The binder covers a patch of a bacterial VOC family protein where strands bearing tryptophan, valine and leucine meet loops bearing tyrosine, phenylalanine and isoleucine. Hydroxyl groups and a few charges are scattered through this largely hydrophobic surface.

Target sequence: MLGGAQPVAFLAITDVERAKAFYGDVLGLRLISDDPFALVFDLAGVSLRLQKLREFLPHSFTSLGWQVDDATAVIVALRARGVEFERYGFIEQDADGLWTAPGGTRVAWFKDPDGNLLSLTQHAAG

Starting binder, a 123-residue nanobody: ELQLVESGGGLVQAGGSLTVSCAASGFTFSILIIGWSRQAPGKERELVAMIINGDIISYADTVEGRFTISRDNAKNTLYLQMNSLKPEDTAMYYCVAEARIRRGRSSYNELYWGQGTQVTVSG

Folding the sequences together gives this model.
Amino acid sequence: MLGGAQPVAFLAITDVERAKAFYGDVLGLRLISDDPFALVFDLAGVSLRLQKLREFLPHSFTSLGWQVDDATAVIVALRARGVEFERYGFIEQDADGLWTAPGGTRVAWFKDPDGNLLSLTQHAAG
Amino acid sequence: ELQLVESGGGLVQAGGSLTVSCAASGFTFSILIIGWSRQAPGKERELVAMIINGDIISYADTVEGRFTISRDNAKNTLYLQMNSLKPEDTAMYYCVAEARIRRGRSSYNELYWGQGTQVTVSG
């Protein structure tokens, strides 16, 4: 029943101008609206609602991710815009913070200004 | 301080199954990676299974398809179900975690290891 319905994605933010700069200027998403309760961005045809909260404790799991064709190129571009990618001691990540899983899938993690964990995934070619 | 205590190791026949457990206590937030490492006699430690950032599960090639990692968040317990065991799976199995720790106004990632539980596969 819902498998054919248009989804809406939700995240929490606590600072409107900071979130606008990050999602708009840094990530390059198009702002759709700024209402009293949320910023809304276009996320490849899905509405991303960034709910305006006074305070928020982010979860430790990935809240939103992008599948990309060339993770290294995206990482380089985002780092040039001030994004820091997460590094972990138990996994082997290259200089860009990119982890390659068994099977060839490549993943890098970064955070928005409120600590929401985000990711880039490049699937193995084949 | 995060404490990791393993249990459930033992002797098992080749082809058999065994589940090991890891109870986590003393610290309740910001576990970033949690998993299982093993060390056979005379060998280096090998990470065999991990849960990364709560959503990505990764297995070493040597155990994929035979081992299953899982977590019960309500009990703060990590499990490794080991099926189709082989003599080369004989090792000390350690619970391992990387966690975010606050010290005053600063945060650090720190690595934690349990004491280990022995798994011995005969035959």

Numbering runs sequentially along each chain, without an antibody scheme. All structures and outcomes here are computed, and none is confirmed by experiment.

At the start, the binder's CDR2 lies across target W99, V107 and W109. CDR1, CDR3 and framework residues L47 and W113 gather around the target loop from Y88 to I91. Each variant is built on the incumbent, the best design so far, and compared with it.

The first variant is Y59K in CDR2, where the tyrosine only grazes target P102. The edit reduces predicted binding and is dropped. Lysine grazes the same proline, so the contacts do not explain the loss.

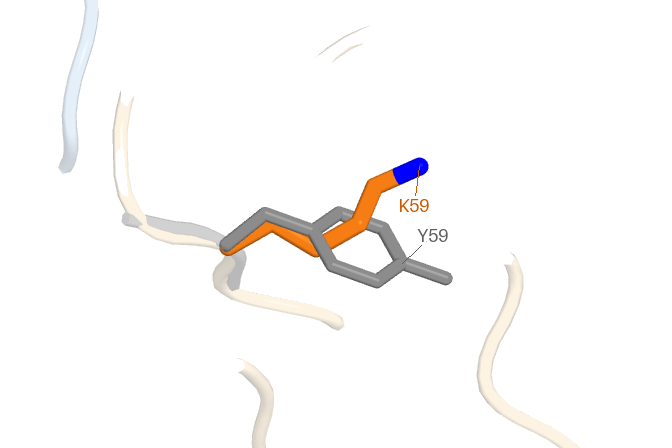
Binder edit Y59K, with the old side chain gray and the new one orange; target residues, blue in close-ups, are too distant to be drawn here. In every panel, a dashed line is a polar contact in that particular model; the description keeps to bonds found in a majority of the models.

V96I changes a CDR3 valine that rests against target F90. Following this edit, the binder is predicted to hold the target more tightly, and the variant becomes the incumbent. Isoleucine meets the same ring, and its extra carbon probably fills the space beside it better.

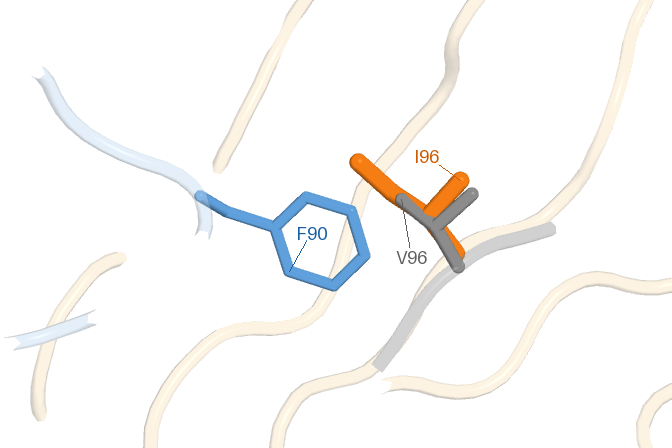
Binder edit V96I beside target F90.

L111Q replaces a CDR3 leucine lying against target G89 and F90. In the model, this variant seems to bind about as strongly as the incumbent, which stays. Glutamine keeps the same contacts, suggesting that a polar side chain of similar size can cover this part of the loop.

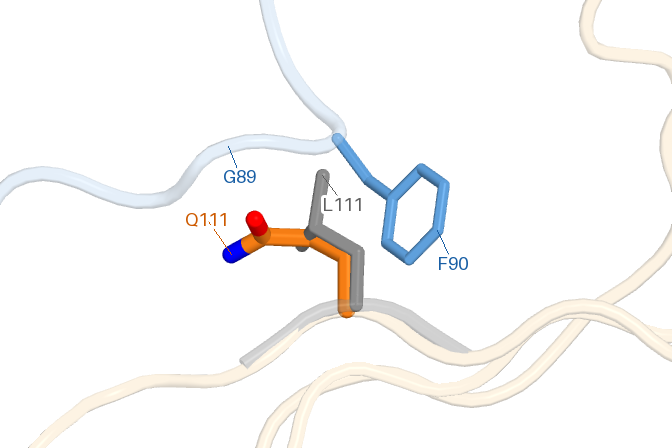
Binder edit L111Q with target G89 and F90.

Y59F removes the hydroxyl from the CDR2 tyrosine near target P102. The edit leaves predicted binding essentially as it was and is not kept. Phenylalanine makes the same faint contact. Set beside Y59K, this suggests that the ring is useful, perhaps within the nanobody itself, while the hydroxyl is dispensable.

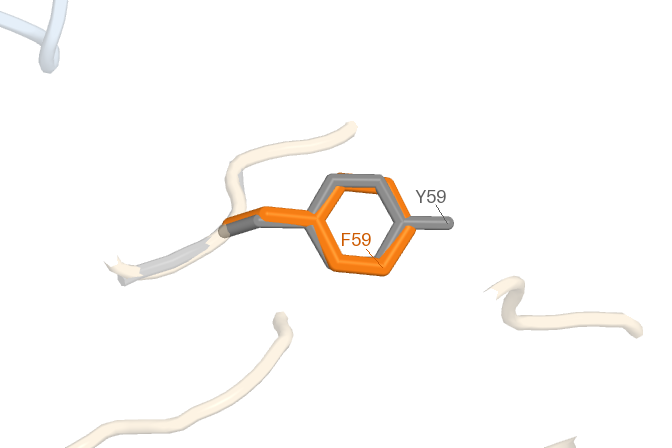
Binder edit Y59F, with no target residue near enough to draw.

N53G strips the side chain from a CDR2 asparagine that hydrogen-bonds to target Y88 and sits against target W109 and L117. The resulting binder is expected to bind far less tightly, so N53 stays. Glycine bonds to target T62 through its backbone, which apparently cannot make up for the lost packing and the bond to the tyrosine.

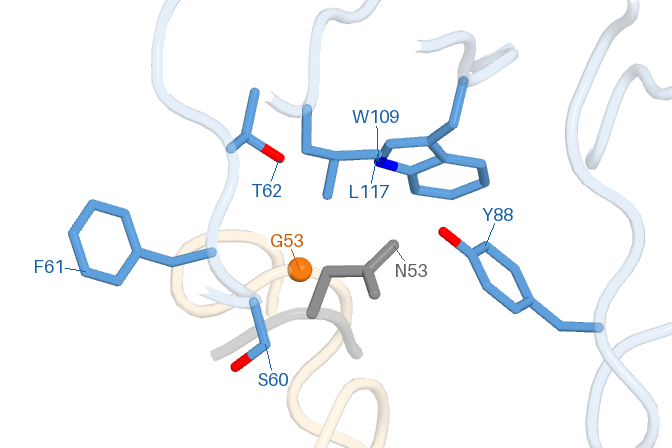
Binder edit N53G with target T62, Y88, W109 and L117.

E98V and R100Y come together in CDR3. Binder E98 lies against target Y88 and F90 and hydrogen-bonds to the backbone of target G89 and F90. Binder R100 forms a salt bridge with target E86, close to the like charge of target K111. Predicted binding is far weaker than the incumbent's, and both edits are dropped. The variant cannot be placed on the target with confidence, so there are no new contacts to read. Losing the glutamate's grip on the loop backbone is a plausible cause, but the edits are not separated.

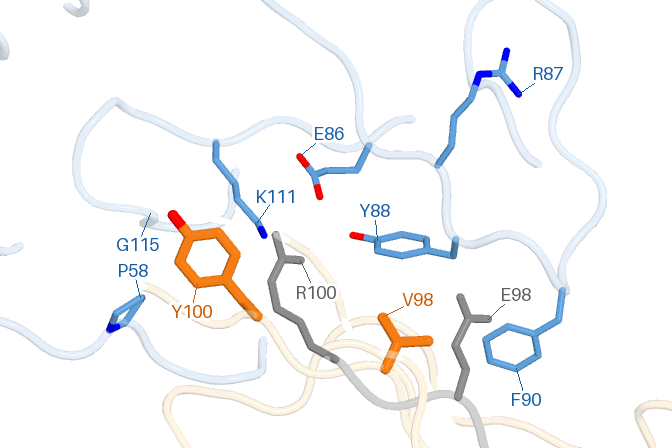
Binder edits E98V and R100Y with target E86, Y88, F90 and K111.

The next variant pairs D55E in CDR2 with L111Q. Binder D55 bonds to target T62 in the starting model but has no stable partner in the incumbent, while L111 covers target G89 and F90. The pair boosts predicted binding, and both edits carry forward. E55 rests on target T62 and hydrogen-bonds to target T62, W109 and S119. Q111 keeps the leucine's contacts, and binder I33 loses touch with target F90. Since L111Q alone is neutral, the gain probably comes from glutamate reaching polar groups that the shorter aspartate cannot hold.

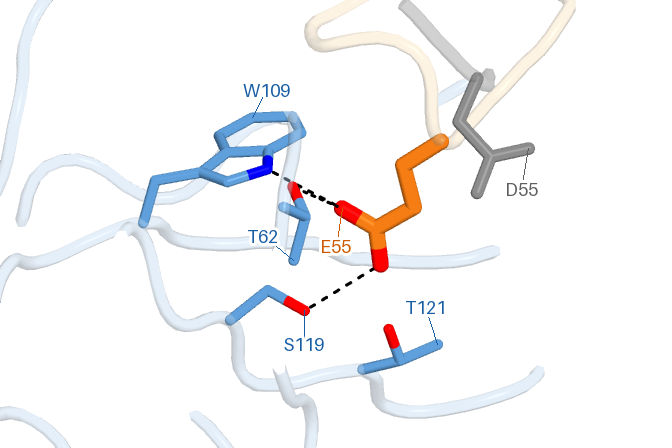
Binder edit D55E with target T62, W109, S119 and T121.

N53F in CDR2 arrives with I96L, N109H and Y112R in CDR3. Binder N53 has its earlier contacts plus a backbone bond to target T62. I96 presses on target F90, N109 bonds to the backbone of target R87, and Y112 only brushes target F90. After these edits, modelled binding is far weaker, and none is kept. F53 meets target F61, Y88, W109 and L117 without the asparagine's hydrogen bonds, and H109 trades its bond for contact with target Y88. L96 and R112 touch what their predecessors did. Binder E55 loses its bond to target W109, and L47 leaves target F90. The bulky ring may disturb CDR2's polar contacts, though any of the edits could contribute.

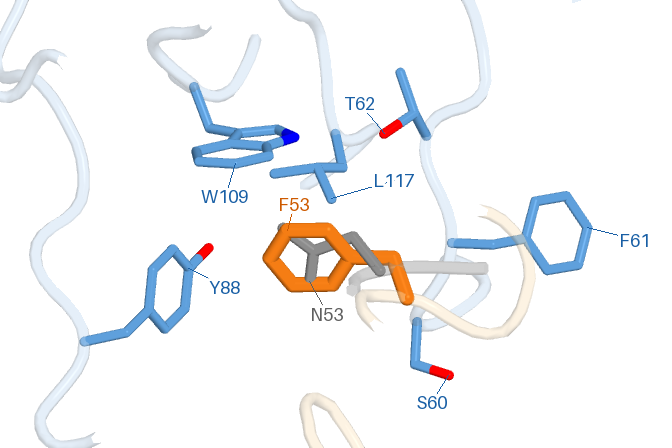
Binder edit N53F with target F61, T62, Y88, W109 and L117.

R100E reverses the charge of the CDR3 arginine that pairs with target E86 near target K111. This variant appears in the prediction to bind about as strongly as the incumbent, so the arginine stays. The glutamate forms a salt bridge with target K111 instead, apparently an even exchange.

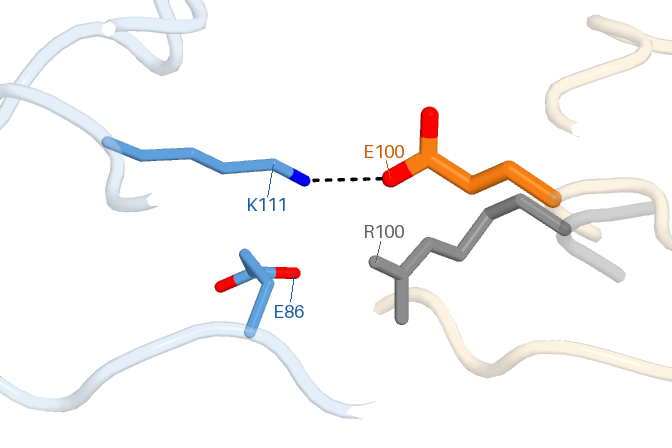
Binder edit R100E with target E86 and K111.

S30G and L32P in CDR1 are combined with E55P and I96V. Binder S30 skims target S60, L32 leans on target Y88, E55 bonds to target T62, W109 and S119, and I96 meets target F90. The set sharply reduces predicted binding and is discarded. G30, P32 and V96 keep those partners, but P55 has no lasting contact. Binder I31 also loses a backbone bond to target S60, and I56 leaves target W109. Removing the glutamate and undoing V96I probably both cost something.

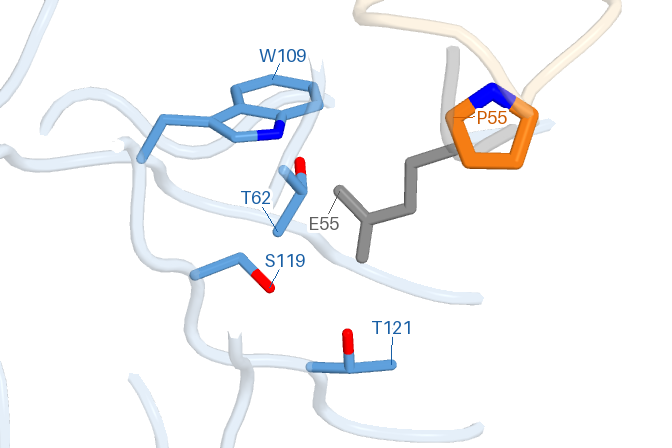
Binder edit E55P with target T62, W109, S119 and T121.

N53V, E55D, I96V and Q111K alter the CDR2 residues bonded to target Y88, T62, W109 and S119, along with two CDR3 residues on target F90. Following these edits, the binder is expected to hold far less tightly, and the incumbent stands. V53 packs against target Y88, W109 and L117 without hydrogen bonds, and D55 finds no steady partner. Binder V96 and K111 stay on the loop. The lost CDR2 bonds are a likely cause, confounded with the smaller side chain at 96.

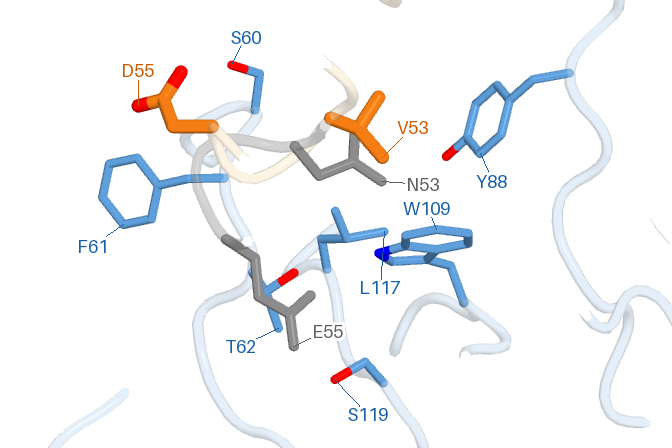
Binder edits N53V and E55D with target T62, Y88, W109, L117 and S119.

Next come L32I, N53S, S58D and R100K. Binder L32 and N53 both engage target Y88, S58 in CDR2 touches target W99, and R100 pairs with target E86. The variant is modelled as binding far less strongly than the incumbent and is set aside. I32 keeps its contact and D58 adds target P102, but S53 bonds only to target T62. K100 loses the salt bridge while remaining near target K111, and binder E55 loses its bonds to target W109 and S119. Both weaker CDR2 bonding and uncompensated repulsion could be responsible.

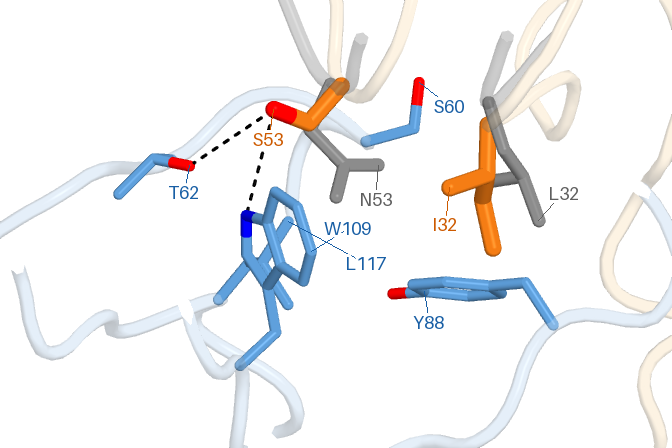
Binder edits N53S and L32I with target T62, Y88, W109 and L117.

E55V changes only the glutamate that bonds to target T62, W109 and S119. Its effect is a large drop in computed binding, so E55 stays. Valine scarcely reaches target F61 and T62, and binder I33 regains target F90. This single edit supports the inference that position 55 needs both length and a polar tip.

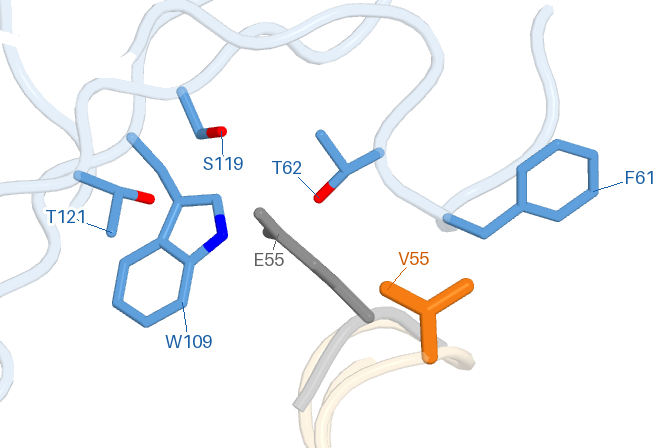
Binder edit E55V with target F61, T62, W109 and S119.

I33T, I56M, Q111N and Y112N span all three CDRs. Binder I33 rests on target Y88, I56 on target W99, V107 and W109, and Q111 on target G89 and F90, while Y112 brushes target F90. With these edits, the binder is predicted to bind far less tightly, and none is retained. T33 hardly reaches target Y88, M56 keeps only target W99, N111 keeps only target F90, and N112 remains marginal. Binder L47, M50 and E98 also lose contacts with the target loop. Packing seems to thin across the interface, with no single edit identifiable as the cause.

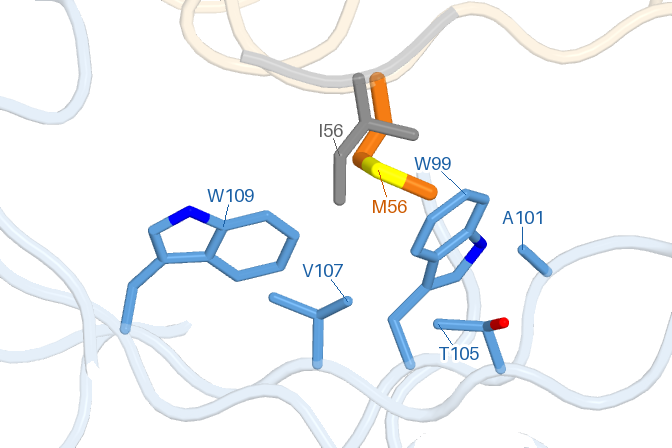
Binder edit I56M with target W99, A101, V107 and W109.

Another variant combines L32P, I56Y, S58V and R100E. Binder L32 touches target Y88, I56 spans target W99, V107 and W109, S58 meets target W99, and R100 pairs with target E86. In the model it seems to bind more strongly than the incumbent, and all four edits carry forward. Y56 adds target A101 to the isoleucine's contacts, V58 adds target P102, P32 stays on target Y88, and E100 pairs with target K111. Binder I33 and M50 gain contact with target F90, although E55 loses its bond to target S119. Broader hydrophobic coverage of the strands is a reasonable explanation, but only R100E has been tested alone, and it is neutral.

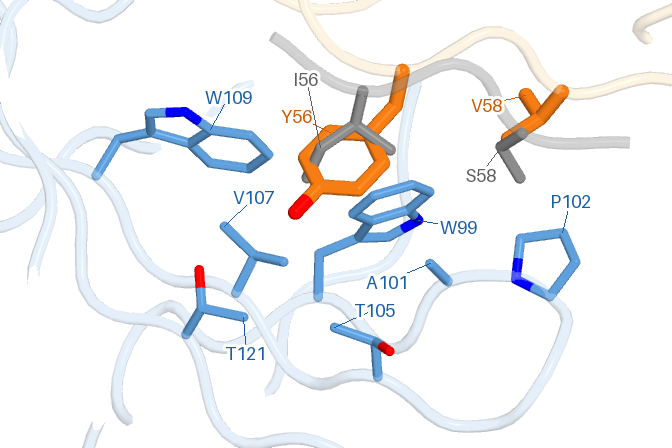
Binder edits I56Y and S58V with target W99, A101, P102, V107 and W109.

E55L and Y56V replace the glutamate now bonded to target T62 and W109 and the tyrosine covering target W99, A101, V107 and W109. Together they reduce predicted binding and are dropped. L55 lies against target F61, and V56 reaches only target W99. Among other losses, binder N109 gives up a hydrogen bond that it makes to target E86 in the incumbent. Hydrophobicity alone apparently cannot replace the glutamate's bonds and the ring's reach.

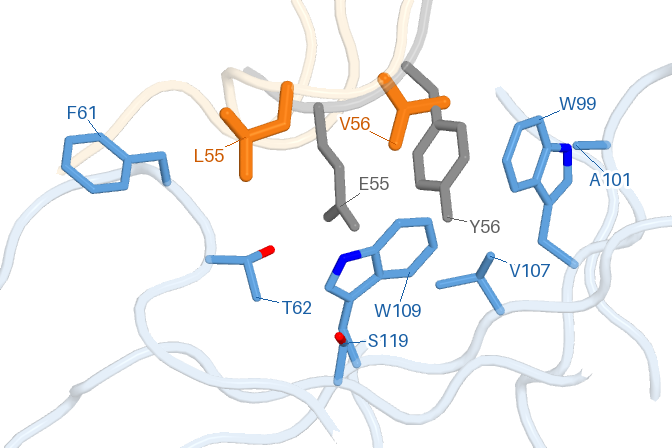
Binder edits Y56V and E55L with target F61, T62, W99, V107 and W109.

E55T and Y56N put smaller polar residues in place of the same glutamate on target T62 and W109 and the same tyrosine across the strands. Following these edits, the binder is expected to bind less tightly, and the incumbent stays. T55 only grazes target T62, N56 touches only target W99, and binder N109 again loses target E86. Polarity without reach seems insufficient too, though the share of each edit is unknown.

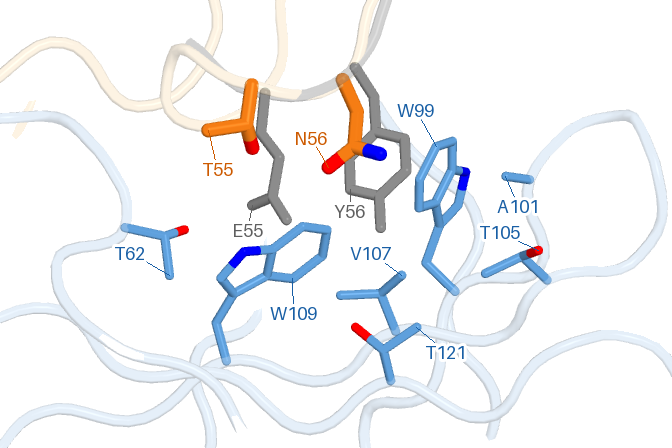
Binder edits Y56N and E55T with target T62, W99, A101, V107 and W109.

The best design overall carries L32P, D55E, I56Y, S58V, V96I, R100E and L111Q. Its predicted binding is far better than the starting binder's, and its interface is modelled with confidence.

Final sequence: ELQLVESGGGLVQAGGSLTVSCAASGFTFSIPIIGWSRQAPGKERELVAMIINGEYIVYADTVEGRFTISRDNAKNTLYLQMNSLKPEDTAMYYCIAEAEIRRGRSSYNEQYWGQGTQVTVSG

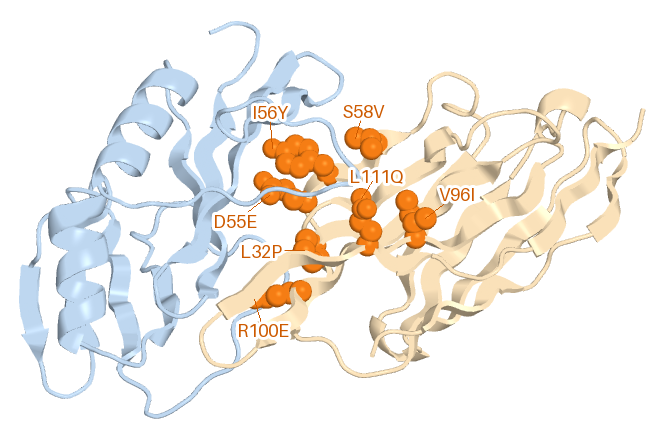
The whole final complex, with the target pale blue, the binder pale orange and the side chains that differ from the start as orange spheres.

The predictions favor a binder that surrounds target F90 with hydrophobic side chains, here I33, L47, M50, I96 and W113, with isoleucine preferred to valine at 96. Binder E98 bonds to that loop's backbone and looks worth keeping, although it is never edited alone. In CDR2 they favor asparagine at 53, which combines packing with a bond to target Y88, and glutamate at 55, long enough to bond to target T62 and W109. Tyrosine at 56 and valine at 58 suit the surface around target W99, on evidence from a combined edit.

There is more freedom at binder position 100, which takes arginine or glutamate because the target offers a partner for either, and at 111, which takes leucine or glutamine. Binder position 59 accepts tyrosine or phenylalanine but fares worse with lysine. The predictions disfavor replacing N53, shortening E55 or making it nonpolar, and combinations that pull position 56 away from target V107 and W109.